Biochemist: The target is a DinB-like domain-containing protein from the Asgard group.

Target sequence: MSDNLDILLATKSVRVWRDMEIKLLSKAGCDDLSYRPQTGMSSFGWVLAHQAAIYDFSVNMLIEQGPPMNPEIFKLYQPGTAGEWVGTPLSEIQEYYDATETNLLDWVKKAKPDDFERVIEEGTAPSFFVGMSCREVLTNAFTHLNYHTGHLTAIRKDFEKTKSG

Starting minibinder: MTDIKSLSDEDLQKELDKLQNQMLSLYEQFKDSGDPTFKEFLEKNGLYEKYGEIFIRVYALAMEQQERYKNQ

Structure prediction before any mutation:
């Protein structure tokens, strides 16, 4: 692989689609981060914070085998938490997303080719991730963020129905 | 080892909170330690394997909690 272009393009693509849905939700008049289509579904604010927590989890915990870079926000929105926004201001969520995105890109900049192929070891991470290369961990992260961007579209469409009603 | 699925919602939350607080506490101790990385701090103190076990269980507890939330 001659460079990190695919990862850079994926990171930009994920951000572009995420920012587009945030803008569309705002234009639709949904400013309430607690909004969700129904009980048991994820709220607008949770999804935004969870996407940042996915980057933190993937790079700092799975790849680097250490703690999240922001433990206090991470614990509120980490993989597996209930899908409820718990009051974190949007500005803090966006700062966390920017910080975790930068942290991912910094790791990619410093990584040697062999670092991408290093495999997650048994006993260091949940079993689902054991045996993944670091490259696969990053690919999983981008796919999962886009999954949640799709959820933002569903939230927006539901909000628009209640408003037009 | 207690089966996660057998825990009440209340007991699940209590254990999740307890373990997450342990992880945070170790991170704060690392910040005060002068060690260059968290992994080196954990290894120096004989906590590397224990931290991995805590992480794995926190993840499992969080996933069960999310599963219950989706089914409400």
């Amino acid at each position: 692989m001659s460079d990190n272009l695919d990862i850079l393009l994926a990171t930009k693509s994920v951000r572009v689609w995420r920012d587009m849905e945030i803008k569309l939700l705002s234009k639709a008049g949904c400013d309430d981060l607690s909004y969700r289509p129904q009980t048991g579904m994820s709220s607008f604010g949770w999804v935004l914070a969870h996407q940042a927590a996915i980057y933190d989890f993937s790079v700092n915990m799975l790849i680097e085998q250490g703690p999240p870079m922001n433990p206090e926000i991470f614990k509120l929105y980490q993989p597996g938490t209930a899908g409820e926004w718990v009051g974190t201001p949007l500005s803090e969520i966006q700062e966390y997303y920017d910080a975790t995105e930068t942290n991912l890109l910094d790791w990619v900049k410093k990584a040697k080719p062999d670092d991408f192929e290093r495999v997650i070891e048994e006993g260091t991470a949940p079993s689902f991730f054991v045996g993944m290369s670091c490259r696969e961990v990053l690919t999983n992260a981008f796919t999962h963020l886009n999954y949640h961007t799709g959820h933002l579209t569903a939230i927006r469409k539901d909000f628009e129905k209640t408003k037009s009603g | 080892m207690t089966d996660i699925k057998s825990l009440s919602d209340e007991d699940l939350q209590k254990e999740l909170d307890k373990l997450q607080n342990q992880m945070l506490s170790l991170y704060e101790q690392f910040k005060d330690s002068g060690d260059p990385t968290f992994k080196e701090f954990l290894e120096k103190n004989g906590l590397y394997e224990k931290y991995g076990e805590i992480f794995i269980r926190v993840y499992a507890l969080a996933m069960e909690q999310q599963e219950r939330y989706k089914n409400q």

Structural biologist: Nothing here is measured; every structure and every effect on binding is a model's prediction.

Biochemist: With the starting design as the template, is F38T likely to make the binder stickier?

Structural biologist: No, likely less sticky. Phe38, in the binder's second helix, rests against target Gly66. Threonine reaches both Gly66 and Pro67, but farther away binder Tyr69 loses its hydrogen bond to the backbone of target Met41. A small polar side chain may cover this loop less well than a ring.

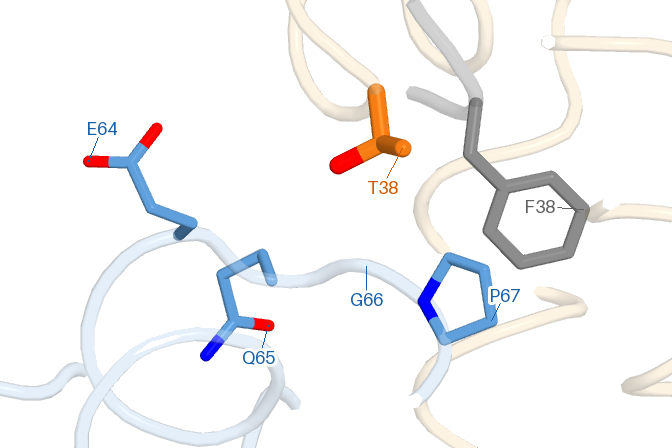
F38T beside target Gly66 and Pro67, with the old side chain gray, the new one orange and target residues blue. Throughout, dashed lines are the polar contacts of just the one model drawn; a bond that most other predictions lack is treated as absent in the text.

Biochemist: How would you characterise the outcome of Y59L?

Structural biologist: Predicted binding is severely impaired. Tyr59, in the binder's third helix, nestles against target Phe57, Pro126 and Phe129. With leucine, the model finds no convincing placement for the binder. Aromatic rings stack well against each other and against proline, which leucine probably cannot imitate.

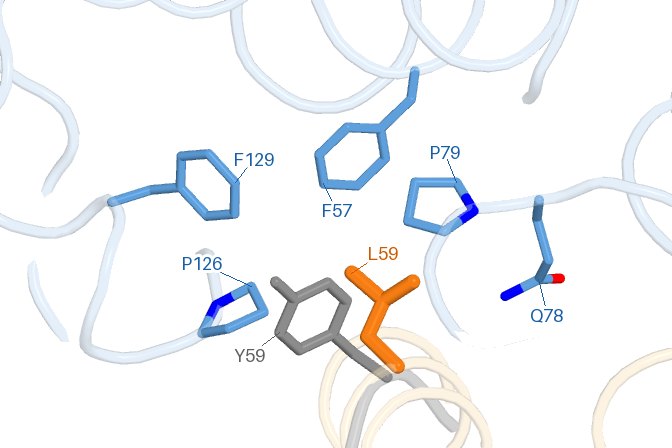
Y59L with target Phe57, Pro126 and Phe129.

Biochemist: Is V58Y a gain, a loss or neutral?

Structural biologist: A predicted loss. Binder Val58 only grazes target Gln78, whereas tyrosine lies against it and forms a hydrogen bond. However, binder Ala62 leaves target Gly80, and binder Tyr69 leaves target Gly83. The larger ring may gain its contact by lifting the rest of the third helix.

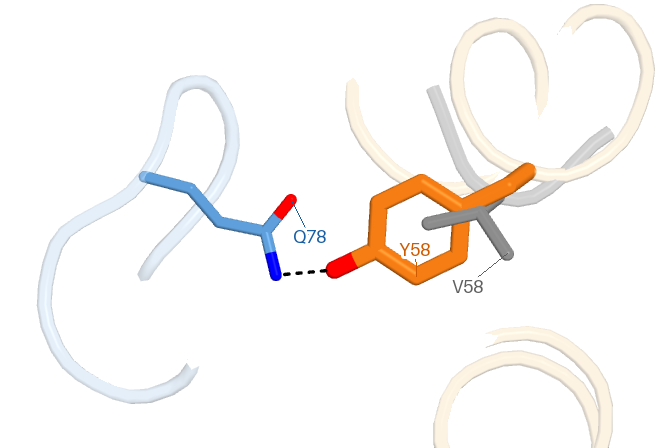
V58Y beside target Gln78.

Biochemist: Does L24M+I56F leave binding intact?

Structural biologist: No, it badly impairs predicted binding. Leu24, in the binder's first helix, sits on target Pro71, while Ile56, in the third, meets target Gly123 and Ala125. The mutant has no reliable docking position. Both swaps reshape hydrophobic contacts, and this pair alone cannot apportion the blame.

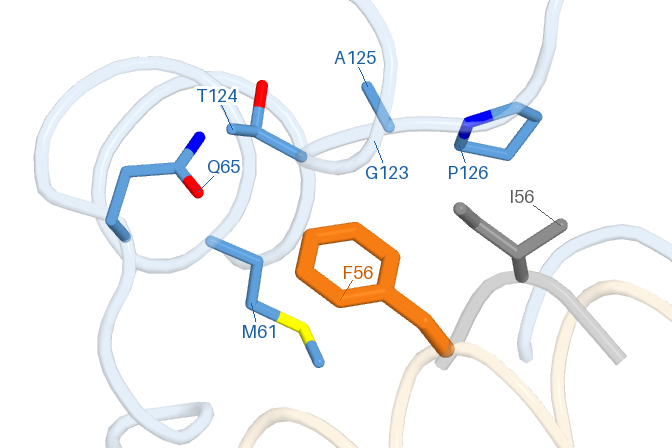
I56F with target Gly123, Ala125 and Pro126.

Biochemist: In the model, does Y27E tighten or loosen the complex?

Structural biologist: It loosens the modelled complex greatly. Tyr27, in the binder's first helix, leans on target Pro67, and with glutamate the binder's placement becomes uncertain. A flexible, charged side chain is presumably a poor partner for proline's nonpolar ring.

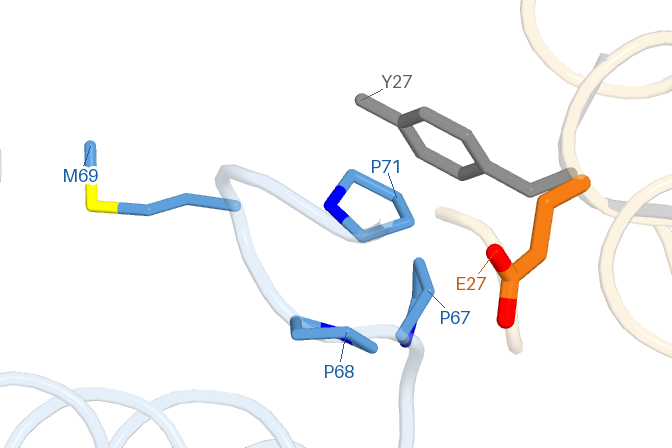
Y27E laid onto the earlier design's pose, near target Pro67 and Pro71.

Biochemist: Is Y59W likely to make the binder stickier?

Structural biologist: No, likely far less sticky. Tryptophan keeps binder position 59 aromatic, yet no dependable fit replaces tyrosine's contacts with target Phe57, Pro126 and Phe129. Aromatic character alone seems insufficient, so the ring's size and shape probably matter too.

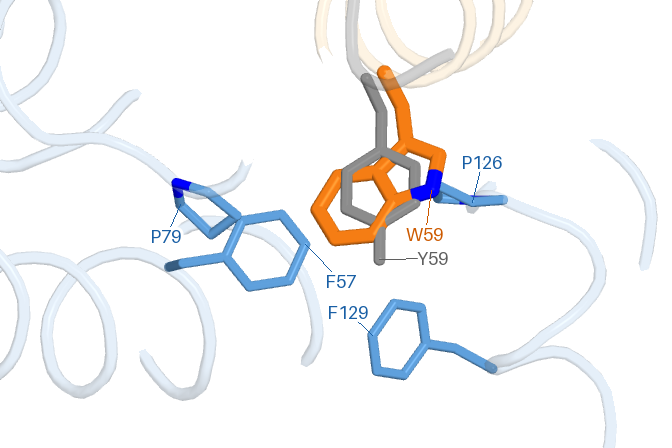
Y59W among target Phe57, Pro126 and Phe129.

Biochemist: What is the binding outcome of L24P+K70R?

Structural biologist: Impaired binding is predicted. The binder docks differently, and neither new residue holds a steady contact. Previously its Leu24 lay on target Pro71 and its Lys70 brushed target Gly40. Proline can disrupt a helix, which makes it a suspect, but the swaps are not separated.

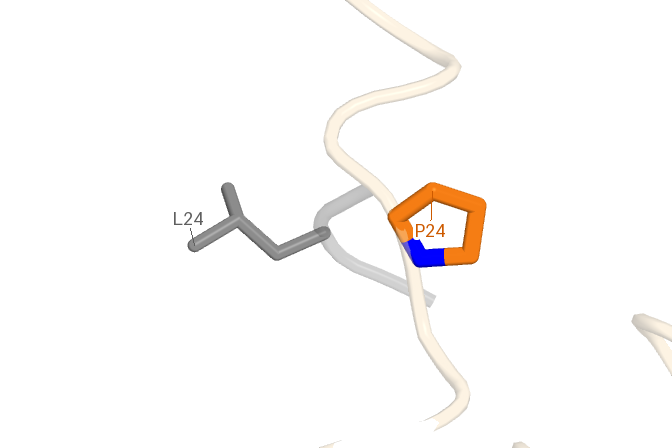
L24P with the old binder laid onto the new pose and no target residue close enough to draw.

Biochemist: Would you label Y59M a gain, a loss or neutral?

Structural biologist: A predicted loss, though milder than with leucine or tryptophan. The docking is again doubtful. Methionine's flexibility may suit target Phe57, Pro126 and Phe129 somewhat better than those alternatives, without matching the flat ring of binder Tyr59.

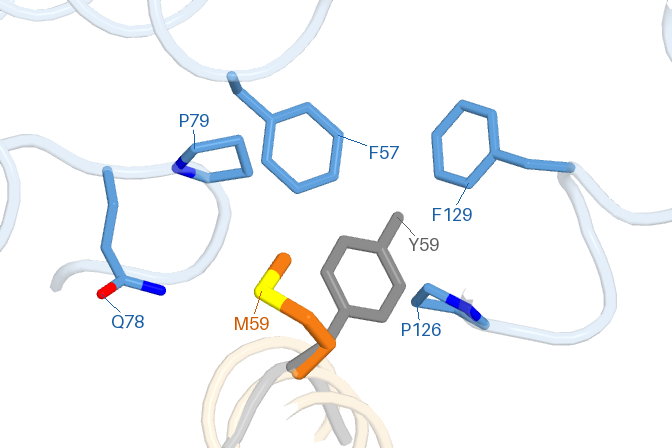
Y59M with target Phe57, Pro126 and Phe129.

Biochemist: Does binding survive Y51F+I56V?

Structural biologist: No, predicted binding falls sharply, with no trustworthy pose. Binder Tyr51 only skims target Gly66 and Pro67, while binder Ile56 rests on target Gly123 and Ala125. These third-helix swaps remove just a hydroxyl and a methyl group, and the contacts do not reveal which matters.

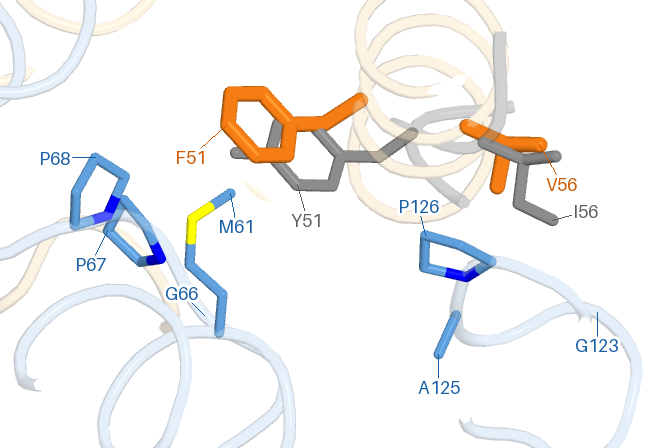
Y51F+I56V with target Gly66, Pro67, Gly123 and Ala125.

Biochemist: Does Y59L+A62V tighten or loosen the modelled complex?

Structural biologist: It loosens it greatly, leaving the binder's position unresolved. Binder Ala62 sits against target Gly80, where valine might be crowded. But Y59L alone already carries a large predicted penalty, so this shows only that valine does not rescue it.

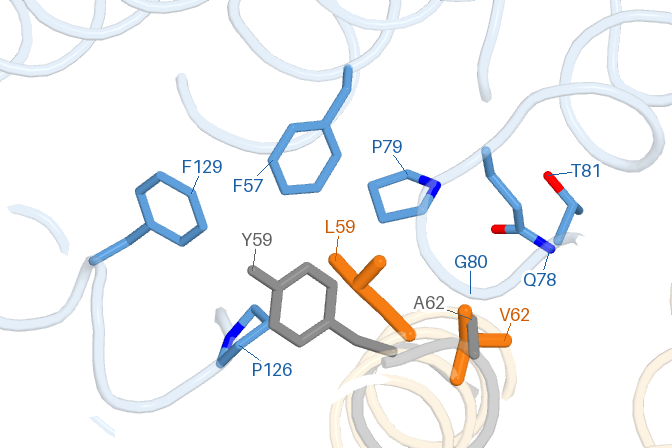
Y59L+A62V with target Phe57, Gly80, Pro126 and Phe129.

Biochemist: Is L24M alone likely to make the binder stickier?

Structural biologist: No, likely much less sticky. Replacing binder Leu24, which contacts target Pro71, is enough to make the docking unreliable. The longer methionine may fit poorly here. It could account for the earlier L24M+I56F result, leaving the effect of I56F unknown.

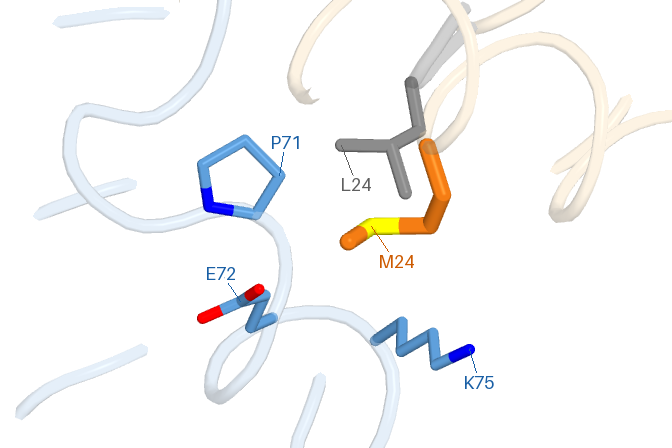
L24M near target Pro71, Glu72 and Lys75.

Biochemist: How would you characterise Y27H?

Structural biologist: Predicted binding improves, and this mutant becomes the template. Histidine keeps tyrosine's contact with target Pro67. Binder Phe30 now joins it there, and binder Gln66 gains a hydrogen bond to the backbone of target Thr81. Unlike glutamate, histidine preserves a flat ring, and its smaller size may let neighbours settle closer.

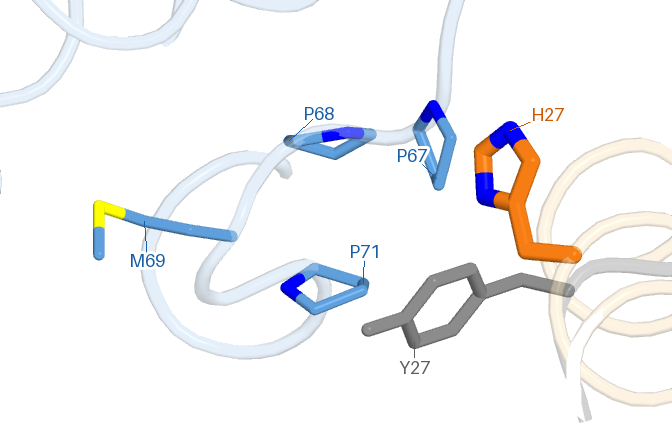
Y27H near target Pro67 and Pro71.

Biochemist: On that template, is I56V+K70L a gain, a loss or neutral?

Structural biologist: A large predicted loss, with no credible binding position. Binder Ile56 contacts target Gly123 and Ala125, whereas binder Lys70 hardly reaches target Gly40. Both mutants containing I56V fare badly, hinting that valine is too short, although each carries another swap.

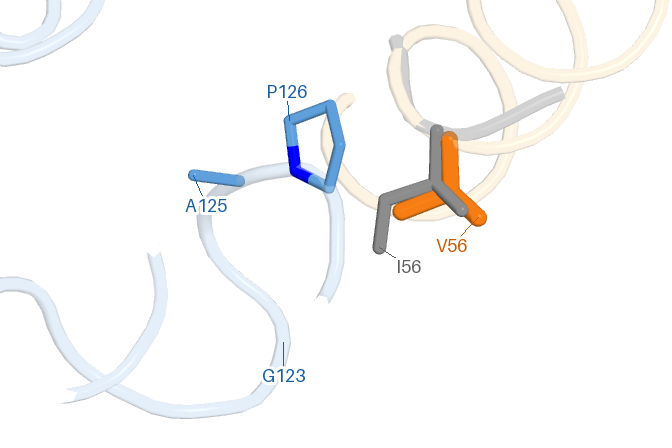
I56V laid onto the earlier design's pose, with target Gly123, Ala125 and Pro126.

Biochemist: Does G52I leave binding intact?

Structural biologist: Yes, predicted binding is essentially untouched, and the template stays. Binder Gly52, in the third helix, grazes target Gly123. Isoleucine reaches target Thr124, but binder Tyr48 loses that same partner. Binder Ile56 trades target Gly123 for Pro126, and binder Gln20 gains a hydrogen bond to target Gln78. The gains and losses appear to cancel.

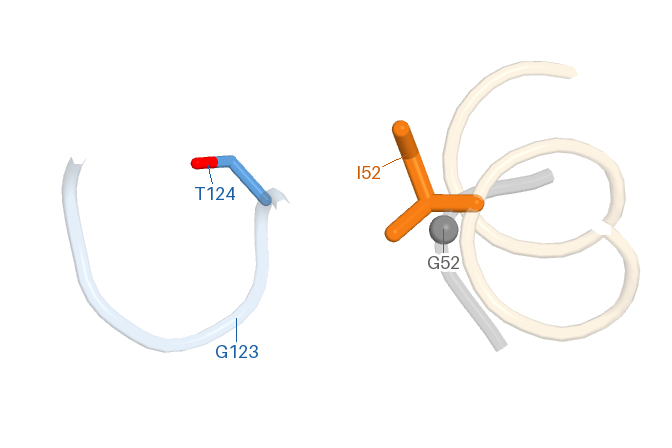
G52I beside target Gly123 and Thr124.

Biochemist: In the model, does L24S+Y48L tighten or loosen the complex?

Structural biologist: It tightens the modelled complex greatly and becomes the template. The binder shifts. Where its Leu24 lay on target Pro71, serine hydrogen-bonds to target Lys75. Where its Tyr48 lay on target Thr124, leucine only brushes target Gln65, Gly66 and Pro67.

Binder His27 moves from target Pro67 to Pro71 and Glu72, and binder Gln20 hydrogen-bonds to target Gln78. Smaller side chains may permit this new seating, but neither swap can take the credit alone.

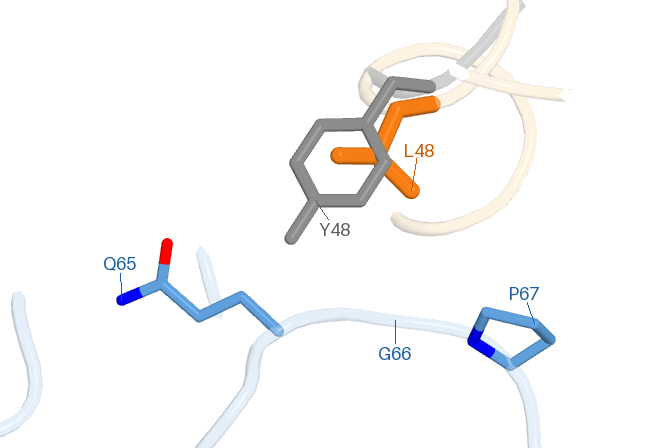
Y48L with the old binder laid onto the new pose, near target Gln65, Gly66 and Pro67.

Biochemist: Is A62T+Q66D likely to make that template stickier?

Structural biologist: No, likely far less sticky, and the model cannot place the binder with confidence. Binder Ala62 lies against target Gly80, and binder Gln66 lightly touches target Gly80 and Thr81. Threonine could crowd this loop, or aspartate could sit badly near its backbone oxygens.

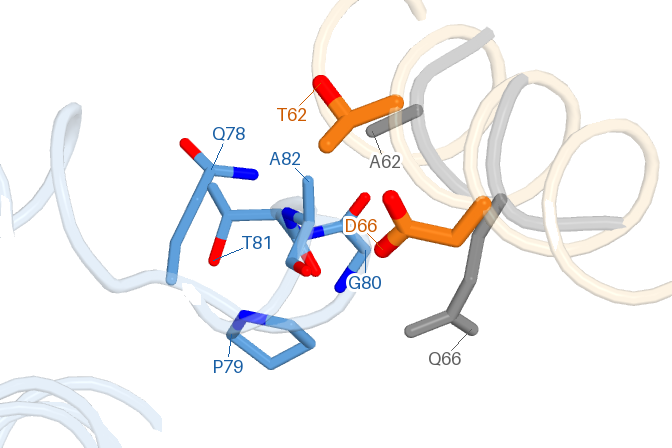
A62T+Q66D laid onto the earlier design's pose, with target Gly80 and Thr81.

Biochemist: What is the binding outcome of E28R?

Structural biologist: Predicted binding is severely impaired. Binder Glu28, in the first helix, sits near target Glu72, so reversing its charge looks attractive. Yet arginine finds no steady partner. Binder Lys31 loses its salt bridge to Glu72, and binder Lys39 its hydrogen bond to the backbone of target Glu64. Glu28 might help position Lys31, but that is conjecture.

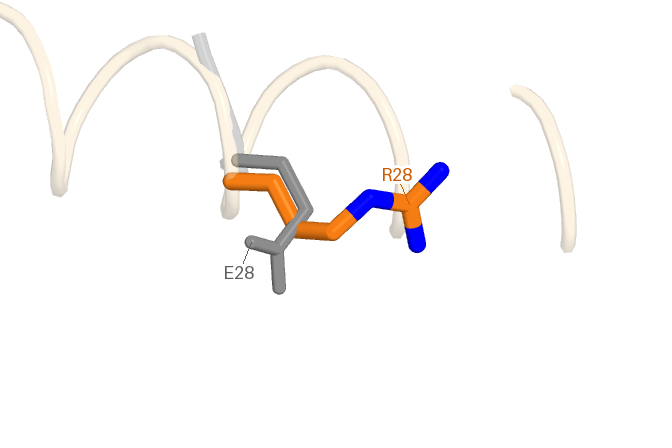
E28R with the old binder laid onto the new pose and no target residue close enough to draw.

Biochemist: Is A62G+N71R a gain, a loss or neutral?

Structural biologist: A large predicted loss. Glycine lacks the methyl group that binder Ala62 sets against target Gly80, and binder position 71 has no steady contact before or after. The binder shifts, returning its His27 to target Pro67 and losing the hydrogen bonds to target Lys75 and Gln78. Glycine may weaken the helix, though arginine's share is unknown.

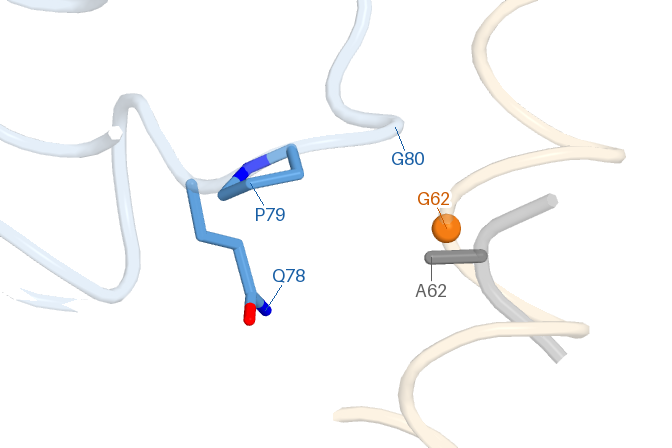
A62G with target Gln78, Pro79 and Gly80.

Biochemist: Does Y69K leave binding intact?

Structural biologist: No, it badly impairs predicted binding. Tyr69, near the binder's C-terminus, has no steady contact in this template, while lysine reaches target Ala82. Again the binder shifts, its His27 leaves target Pro71, and its Gln20 and Ser24 lose their hydrogen bonds. The local contacts do not explain this distant effect.

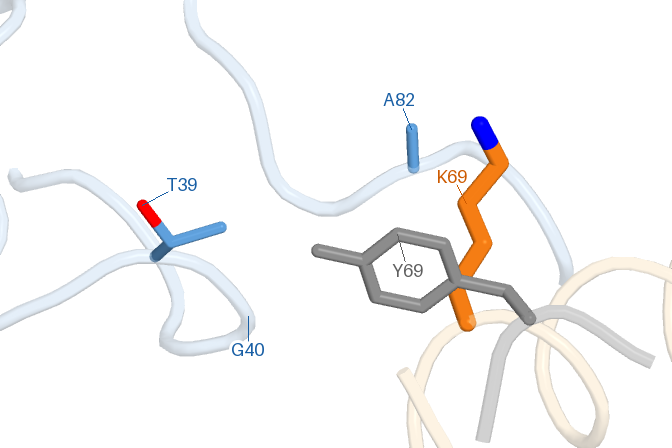
Y69K near target Thr39, Gly40 and Ala82.

Biochemist: Which design comes out best overall?

Structural biologist: The one carrying L24S+Y27H+Y48L. It is predicted to bind far better than the starting design, and the model is confident in its interface.

Final sequence: MTDIKSLSDEDLQKELDKLQNQMSSLHEQFKDSGDPTFKEFLEKNGLLEKYGEIFIRVYALAMEQQERYKNQ

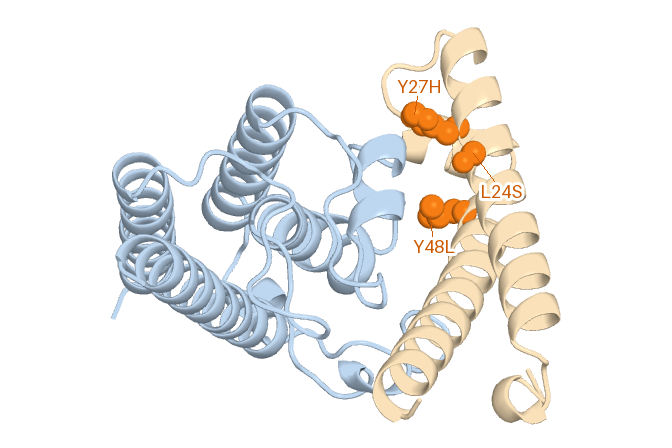
The whole final complex, with the target pale blue, the binder pale orange and the side chains that differ from the start as orange spheres.

Biochemist: So what does this target want from a binder?

Structural biologist: The predictions favor a hydrophobic centre on the binder's third helix. Tyr59 meets target Phe57, Pro79, Pro126 and Phe129, and outperforms every replacement tried. Binder Phe55 covers target Phe57, Met61 and Phe74, Ile56 lies along target Thr124 to Pro126, and small Ala62 fits against target Gly80. The case for isoleucine and alanine rests on paired swaps.

On the binder's first helix, they favor a compact ring at 27, against target Pro71 and Glu72, and small polar Ser24, together with Leu48 in the third helix. Binder Gln20 and Ser24 hydrogen-bond to target Gln78 and Lys75 respectively, while binder Lys31 and Lys39 pair with target Glu72 and Glu64. Binder Phe38, Leu42 and Tyr51 gather around target Pro67.

They disfavor binder methionine at 24, glutamate at 27, arginine at 28, threonine at 38, tyrosine at 58 and lysine at 69. Above all, avoid buying a new local contact at the expense of the binder's overall seating.